Designing a minibinder against an Enterococcus DUF1642 protein

Our target is a DUF1642 domain-containing protein from Enterococcus, or possibly one domain of it. The site is a patch of strands, a loop and a helical stretch, rich in aromatic and aliphatic side chains.

The target sequence: MNSYQAKLQLKEHGKIGAENTIVCPYCFYSWGAEEESNGAPFKKNIFECYECKKEFSVDCEPTGDYWFSTSKLKEPDPLFRVELPHFVWNEDAAELQEQKIYLALDITSDESQFVYVPNQRTDFRTDLTEVQIKSMDERYWAFAVPVGNPTR

The starting design, a 70-residue minibinder: QLADFTPAEREMRAEFIRALEARGAAGDLEGVGNAPLEFYQRPDAEGVVTPPLMAEFRRLVLEWIARRRQ

A model of the two together, with the target as the first chain:
């Protein structure tokens, strides 16, 4: 398979299919898959490209010979926190104290509210995707601040 | 800066200042603290109360607090 045909498959189908050959979906380097074909069919195995060193997903299925399909790994959606200025009257101190509020979404009811403490509990989340924030109120997106990547 | 605000933003700001003064005079201190959120949630705030104006609201409340301590 030439790189032009591989690019078309990736664009149209999100996958590159080739007989007895593994094609990197990032740099289109390819190699014969004789050792990989010695085993049982598999799905979603992670391979590393010999040339560009990027990792990608491989499906292997029998079709008379071995058919390999490769695809790019899906990255997690970025998360954001919506925060607004707010002040709380402290009766004991007789003083207004600054206490930011954060948009929280209850993922079971799709109801939103503001909370004083950021959290990521399953019943209320303050780390939200762009789509989630905009679905509640498009104006909130202007106040969204990026949070770190979702790891560990 | 005031020079960077539109006429609608300047009017909303002026209304906010009057709300802080009125609530303070009435002893409604919780109302002073909640004013930025209340103004943000007004139907007529759409397209007007943006992050720069909200930051100005925050600054105005902090200034109000500082004056009350004196």
């Amino acid at each position: 398979m030439n790189s032009y045909q591989a690019k078309l498959q990736l664009k149209e189908h999100g996958k590159i299919g080739a007989e007895n050959t593994i094609v990197c979906p990032y740099c289109f380097y390819s190699w014969g898959a004789e050792e990989e074909s010695n085993g049982a069919p598999f799905k979603k195995n992670i391979f590393e490209c010999y040339e560009c060193k990027k990792e990608f997903s491989v499906d292997c299925e029998p079709t008379g010979d071995y058919w390999f399909s490769t695809s790019k790994l899906k990255e997690p959606d970025p998360l954001f926190r919506v925060e607004l200025p707010h002040f709380v009257w402290n009766e004991d101190a007789a003083e207004l104290q600054e206490q930011k509020i954060y948009l929280a979404l209850d993922i079971t009811s799709d109801e939103s509210q503001f909370v004083y403490v950021p959290n990521q509990r399953t019943d209320f989340r303050t780390d939200l995707t762009e789509v989630q924030i905009k679905s509640m109120d498009e104006r909130y997106w202007a106040f969204a601040v990026p949070v770190g990547n979702p790891t560990r | 800066q005031l020079a960077d605000f539109t006429p609608a933003e300047r009017e909303m700001r002026a209304e906010f200042i009057r709300a802080l003064e009125a609530r303070g005079a009435a002893g409604d201190l919780e109302g002073v603290g909640n004013a930025p959120l209340e103004f943000y949630q007004r139907p007529d705030a759409e397209g007007v109360v943006t992050p720069p104006l909200m930051a100005e609201f925050r600054r105005l409340v902090l200034e109000w607090i500082a004056r009350r301590r004196q």

The binder's second and third helices cover the site, with the loop between them beside target Arg139. Every structure and outcome we discuss is computed rather than measured. Each trial modifies the current lead, initially the starting design.

We begin with A45W+R58I, whose predicted binding trails the current lead's by a wide margin. Binder Ala45, in the loop, only grazes target Arg139, whereas Arg58, in the third helix, rests on target Pro85 and forms a salt bridge with Glu98. Isoleucine cannot make that bridge, but the variant has no reliable pose, and either substitution could be responsible.

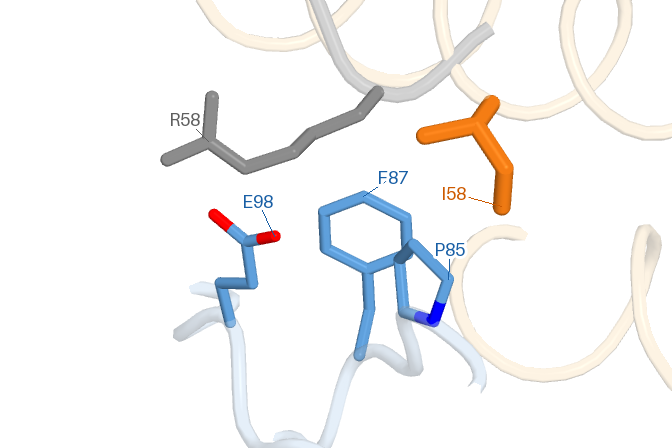
R58I near target Pro85, Phe87 and Glu98, with the old side chain gray, the new one orange and target residues blue. Throughout, dashed lines are the polar contacts of just the one model drawn; the discussion ignores those that don't recur across predictions.

Modelled affinity after N34H+A45E stands level with the current lead's. In the second helix, His34 hydrogen-bonds to target His86, where Asn34 simply packed. Glu45 finds no stable partner, and the binder's loop rearranges its contacts with target Arg139 to no net benefit.

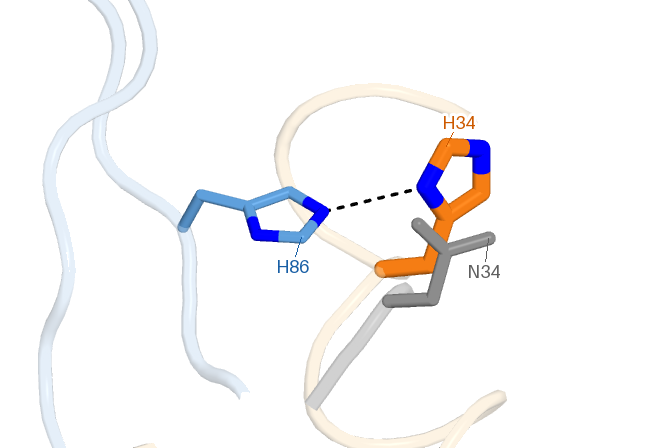
N34H beside target His86.

Scoring L62I+I65A suggests essentially unchanged binding. In the third helix, Ile62 keeps the leucine's contact with target Phe87, while Ala65 gives up Phe87 and hardly reaches Leu96. New contacts elsewhere, such as binder Arg68 against target Trp89, may compensate.

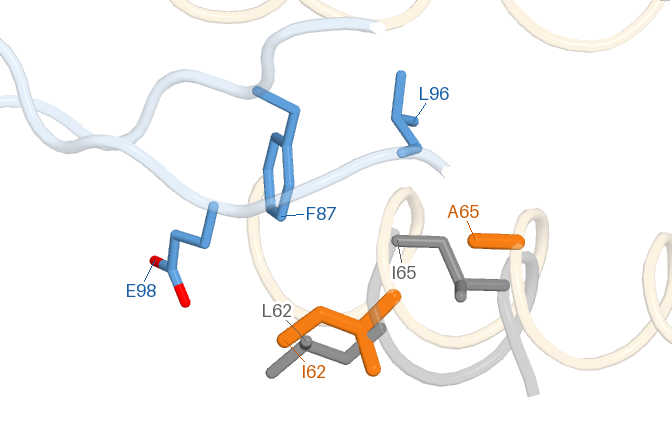
L62I+I65A with target Phe87, Leu96 and Glu98.

Predicted binding by the R42T variant resembles the current lead's. Both arginine and threonine merely brush target Arg139, so this loop side chain probably contributes little.

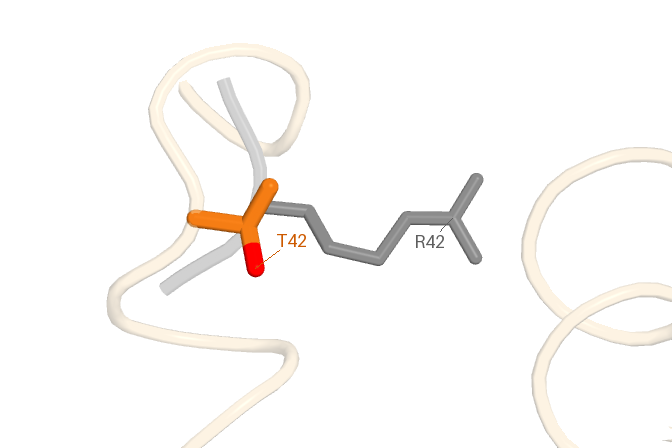
R42T, with no target residue close enough to draw.

Computed affinity after R69L also stands about level. Leucine removes the salt bridge from the end of the third helix to target Glu95 and makes no lasting contact instead. That bridge appears dispensable, as exposed ion pairs often are.

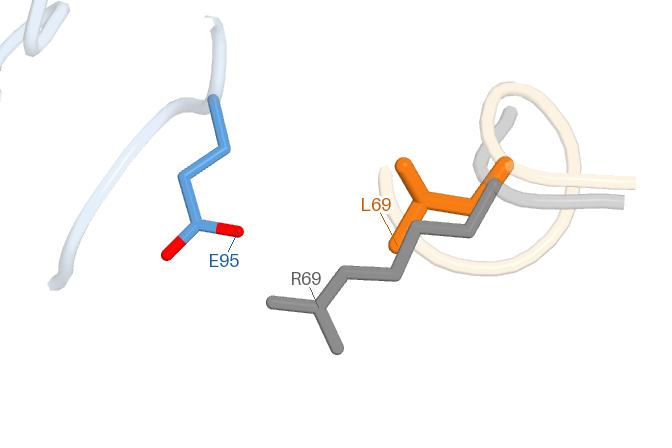
R69L near target Glu95.

Scoring L29I+R69Y suggests much the same binding. In the second helix, Ile29 keeps the leucine's contact with target Trp89 and also reaches Leu96. Tyr69 lies against target Glu95 in place of the salt bridge. We stay with the starting design.

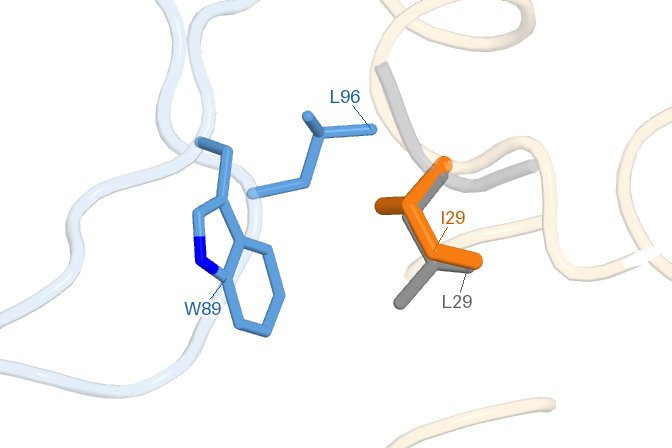
L29I with target Trp89 and Leu96.

Predicted binding by the L29M+V61I variant surpasses the current lead's. Met29 still meets target Trp89, and Ile61, in the third helix, still meets Phe87, while the backbone of binder Gly33 gains a hydrogen bond to target His86. Flexible methionine and the slightly larger isoleucine may fit these rings more snugly, though we cannot divide the credit. Both substitutions carry forward in the current lead.

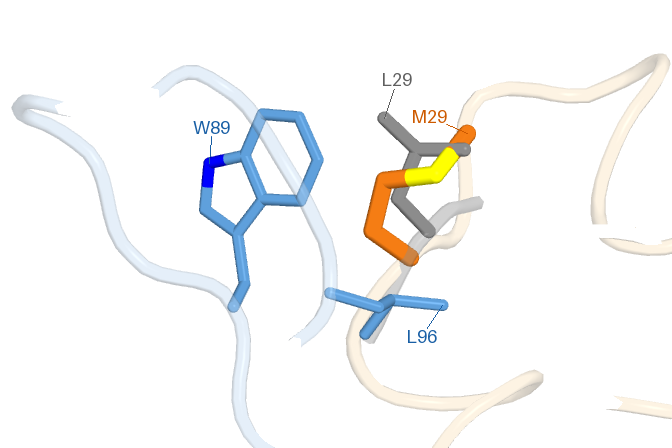
L29M with target Trp89 and Leu96.

Modelled affinity after L37W+Y40R stands below the current lead's. In the second helix, Trp37 covers target Ile101 and Phe114, as leucine did. Arg40 keeps the tyrosine's neighbors, target Leu84, Tyr140 and Phe143, but brings positive charge close to Arg139. Repulsion is a plausible cause, as is the tryptophan's bulk.

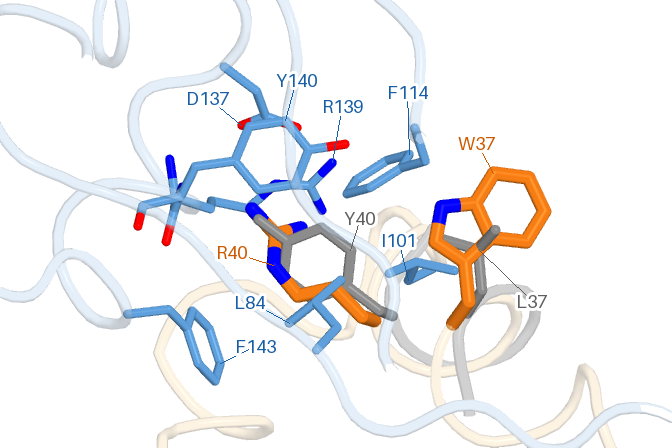
L37W+Y40R among target Leu84, Ile101, Phe114, Arg139, Tyr140 and Phe143.

Scoring L62A+W64F suggests poorer binding. Both third-helix side chains shrink, so position 62 lets go of target Phe87 and position 64 lets go of Leu96. The lost hydrophobic cover probably explains the decline, though the share of each is unknown.

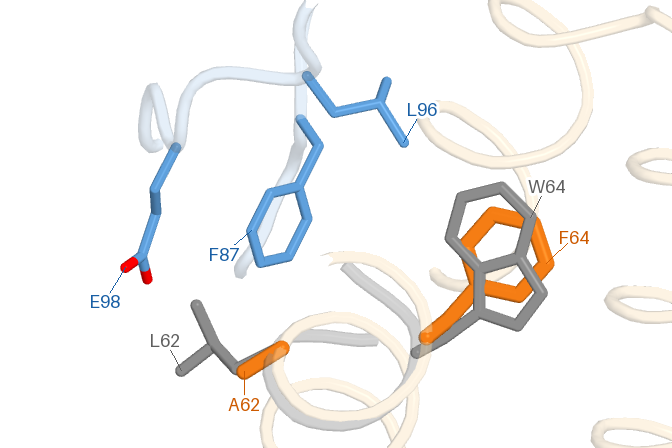
L62A+W64F with target Phe87, Leu96 and Glu98.

Predicted binding by the I61H variant falls far behind the current lead's. Histidine still touches target Phe87, but the backbone hydrogen bond between binder Gly33 and Phe87 disappears, as do binder Tyr40's contacts with target Tyr140. This lone substitution suggests that a polar ring here unsettles the fit across the site.

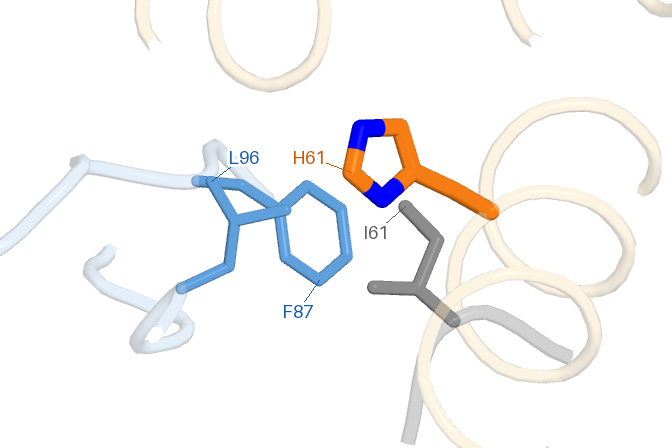
I61H with target Phe87 and Leu96.

Computed affinity after M29F+A45Q stands level with the current lead's. Phe29 takes over the methionine's contact with target Trp89, and Gln45, like alanine, only skims Arg139. Position 29 seems to accept several hydrophobic shapes.

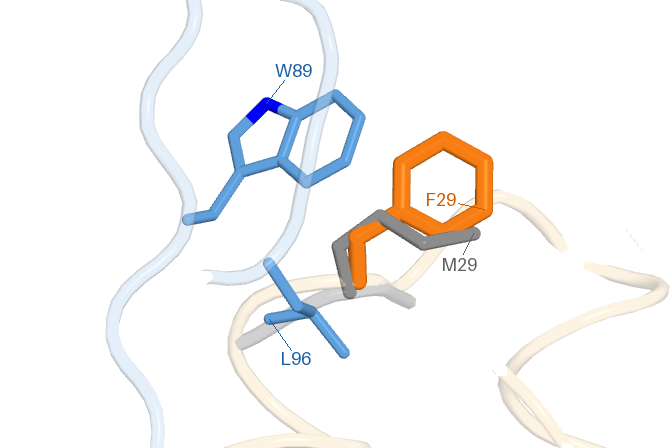
M29F with target Trp89 and Leu96.

Scoring V32E+A45L suggests weaker binding. Val32, in the second helix, sits against target Leu96, but glutamate scarcely touches it, and binder Trp64 loses Leu96 too. Leu45 stays marginal to target Arg139. A charge beside a hydrophobic surface is the likelier cause, although it is not tested alone.

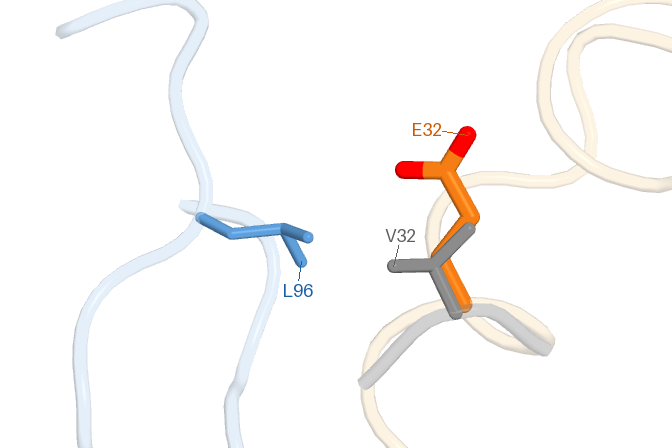
V32E beside target Leu96.

Predicted binding by the N34H+L37Y variant resembles the current lead's. His34 again hydrogen-bonds to target His86, while the Gly33 backbone loses its bond to that residue. Tyr37 keeps target Ile101 and Phe114 and extends to Leu84, so there seems to be room for a ring here.

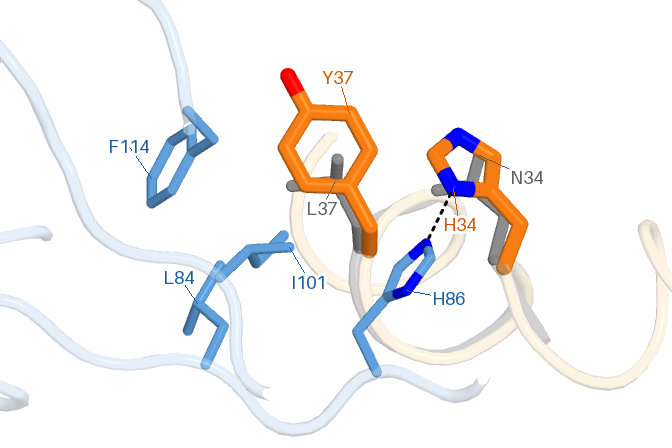
N34H+L37Y with target Leu84, His86, Ile101 and Phe114.

Modelled affinity after M54W+I61V stands far below the current lead's. In the third helix, Trp54 adds target Leu84 to the methionine's partners, Pro85 and Phe143, and Val61 still touches Phe87. However, binder Gly33 loses its hydrogen bonds to target His86 and Phe87. The tryptophan may prop the surfaces apart, but undoing V61I could also contribute.

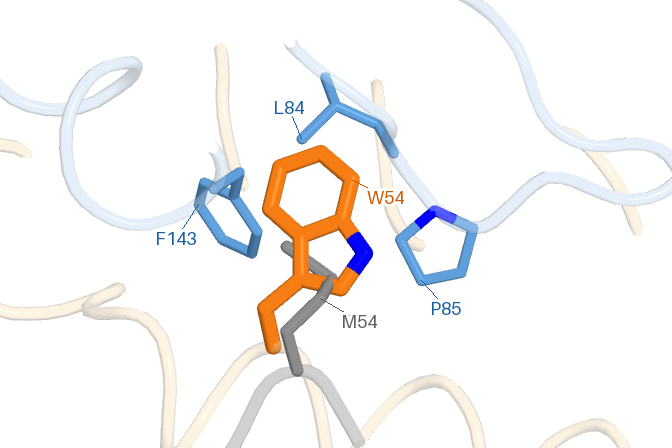
M54W with target Leu84, Pro85 and Phe143.

Scoring Y40L suggests better binding. Leucine drops the tyrosine's hydrogen bond to the backbone of target Tyr140, yet retains the packing on Leu84, Tyr140 and Phe143 and its own backbone bond to Arg139. Binder Gln41 now hydrogen-bonds to target Tyr140, and the Arg42 backbone to Arg139. A more compact side chain may let this end of the helix settle closer. Y40L joins the current lead.

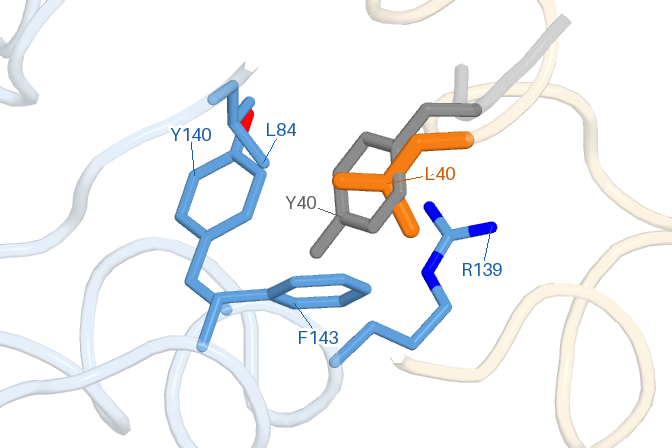
Y40L among target Leu84, Arg139, Tyr140 and Phe143.

Predicted binding by the Q41E+E46Y variant is similar to the current lead's. Glu41 preserves the glutamine's hydrogen bond to target Tyr140, and Tyr46, in the loop, leans on Arg139 as glutamate did. The contacts persist despite the relocated charge.

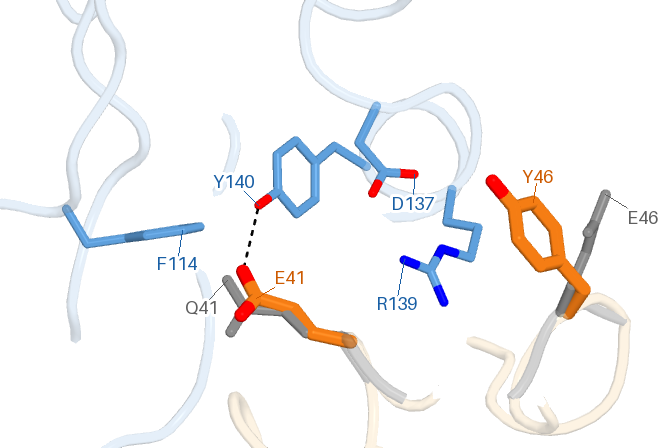
Q41E+E46Y with target Phe114, Asp137, Arg139 and Tyr140.

Computed affinity after L40I stands level with the current lead's. Isoleucine reproduces the leucine's contacts with target Leu84, Arg139, Tyr140 and Phe143, suggesting that size and hydrophobicity matter more here than branching. We keep leucine.

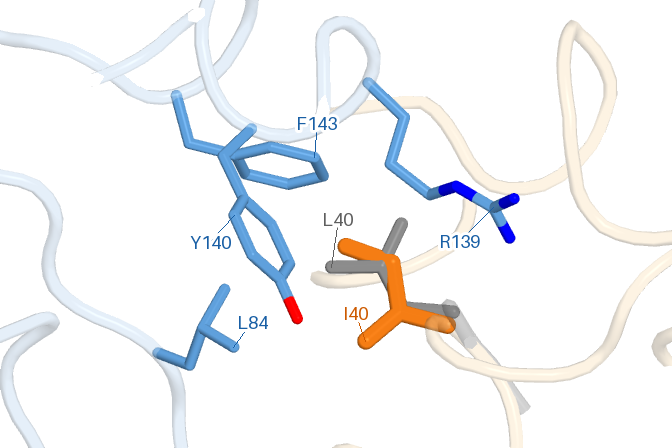
L40I among target Leu84, Arg139, Tyr140 and Phe143.

The best design overall is therefore L29M+Y40L+V61I, predicted to bind far better than the start, with a confidently modelled interface.

The final sequence: QLADFTPAEREMRAEFIRALEARGAAGDMEGVGNAPLEFLQRPDAEGVVTPPLMAEFRRLILEWIARRRQ

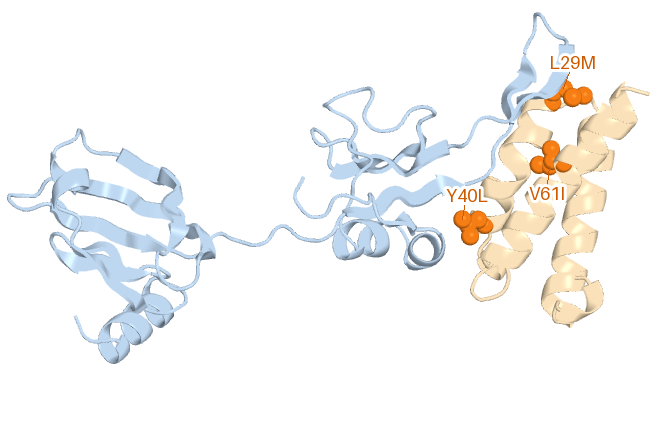
The final complex, with the target pale blue, the binder pale orange and the side chains that differ from the start as orange spheres.

So what does this target want? The predictions favor well-fitted hydrophobic side chains. At binder position 40, they prefer leucine or isoleucine against target Leu84, Tyr140 and Phe143. They favor Ile61 on target Phe87 together with Met29 on Trp89, although phenylalanine also appears acceptable at 29. Binder Val32, Leu62 and Trp64 extend the cover over target Phe87 and Leu96, while leucine or tyrosine at 37 meets Ile101 and Phe114.

Among polar contacts, the predictions favor keeping the backbone hydrogen bond from binder Gly33 to target Phe87, which is missing in both severe declines that can be modelled reliably. Retaining binder Arg58 opposite target Glu98, and Met54 on Pro85 and Phe143, is the cautious choice. Binder positions 34, 41, 42, 46 and 69 look more forgiving.

The clearest thing to avoid is histidine at 61. With less certainty, because they come from paired substitutions, the predictions also disfavor charge at 32 or 40, tryptophan at 54, and shrinking 62 and 64 together. Throughout, a snug fit appears to count for more than simply touching more of the target.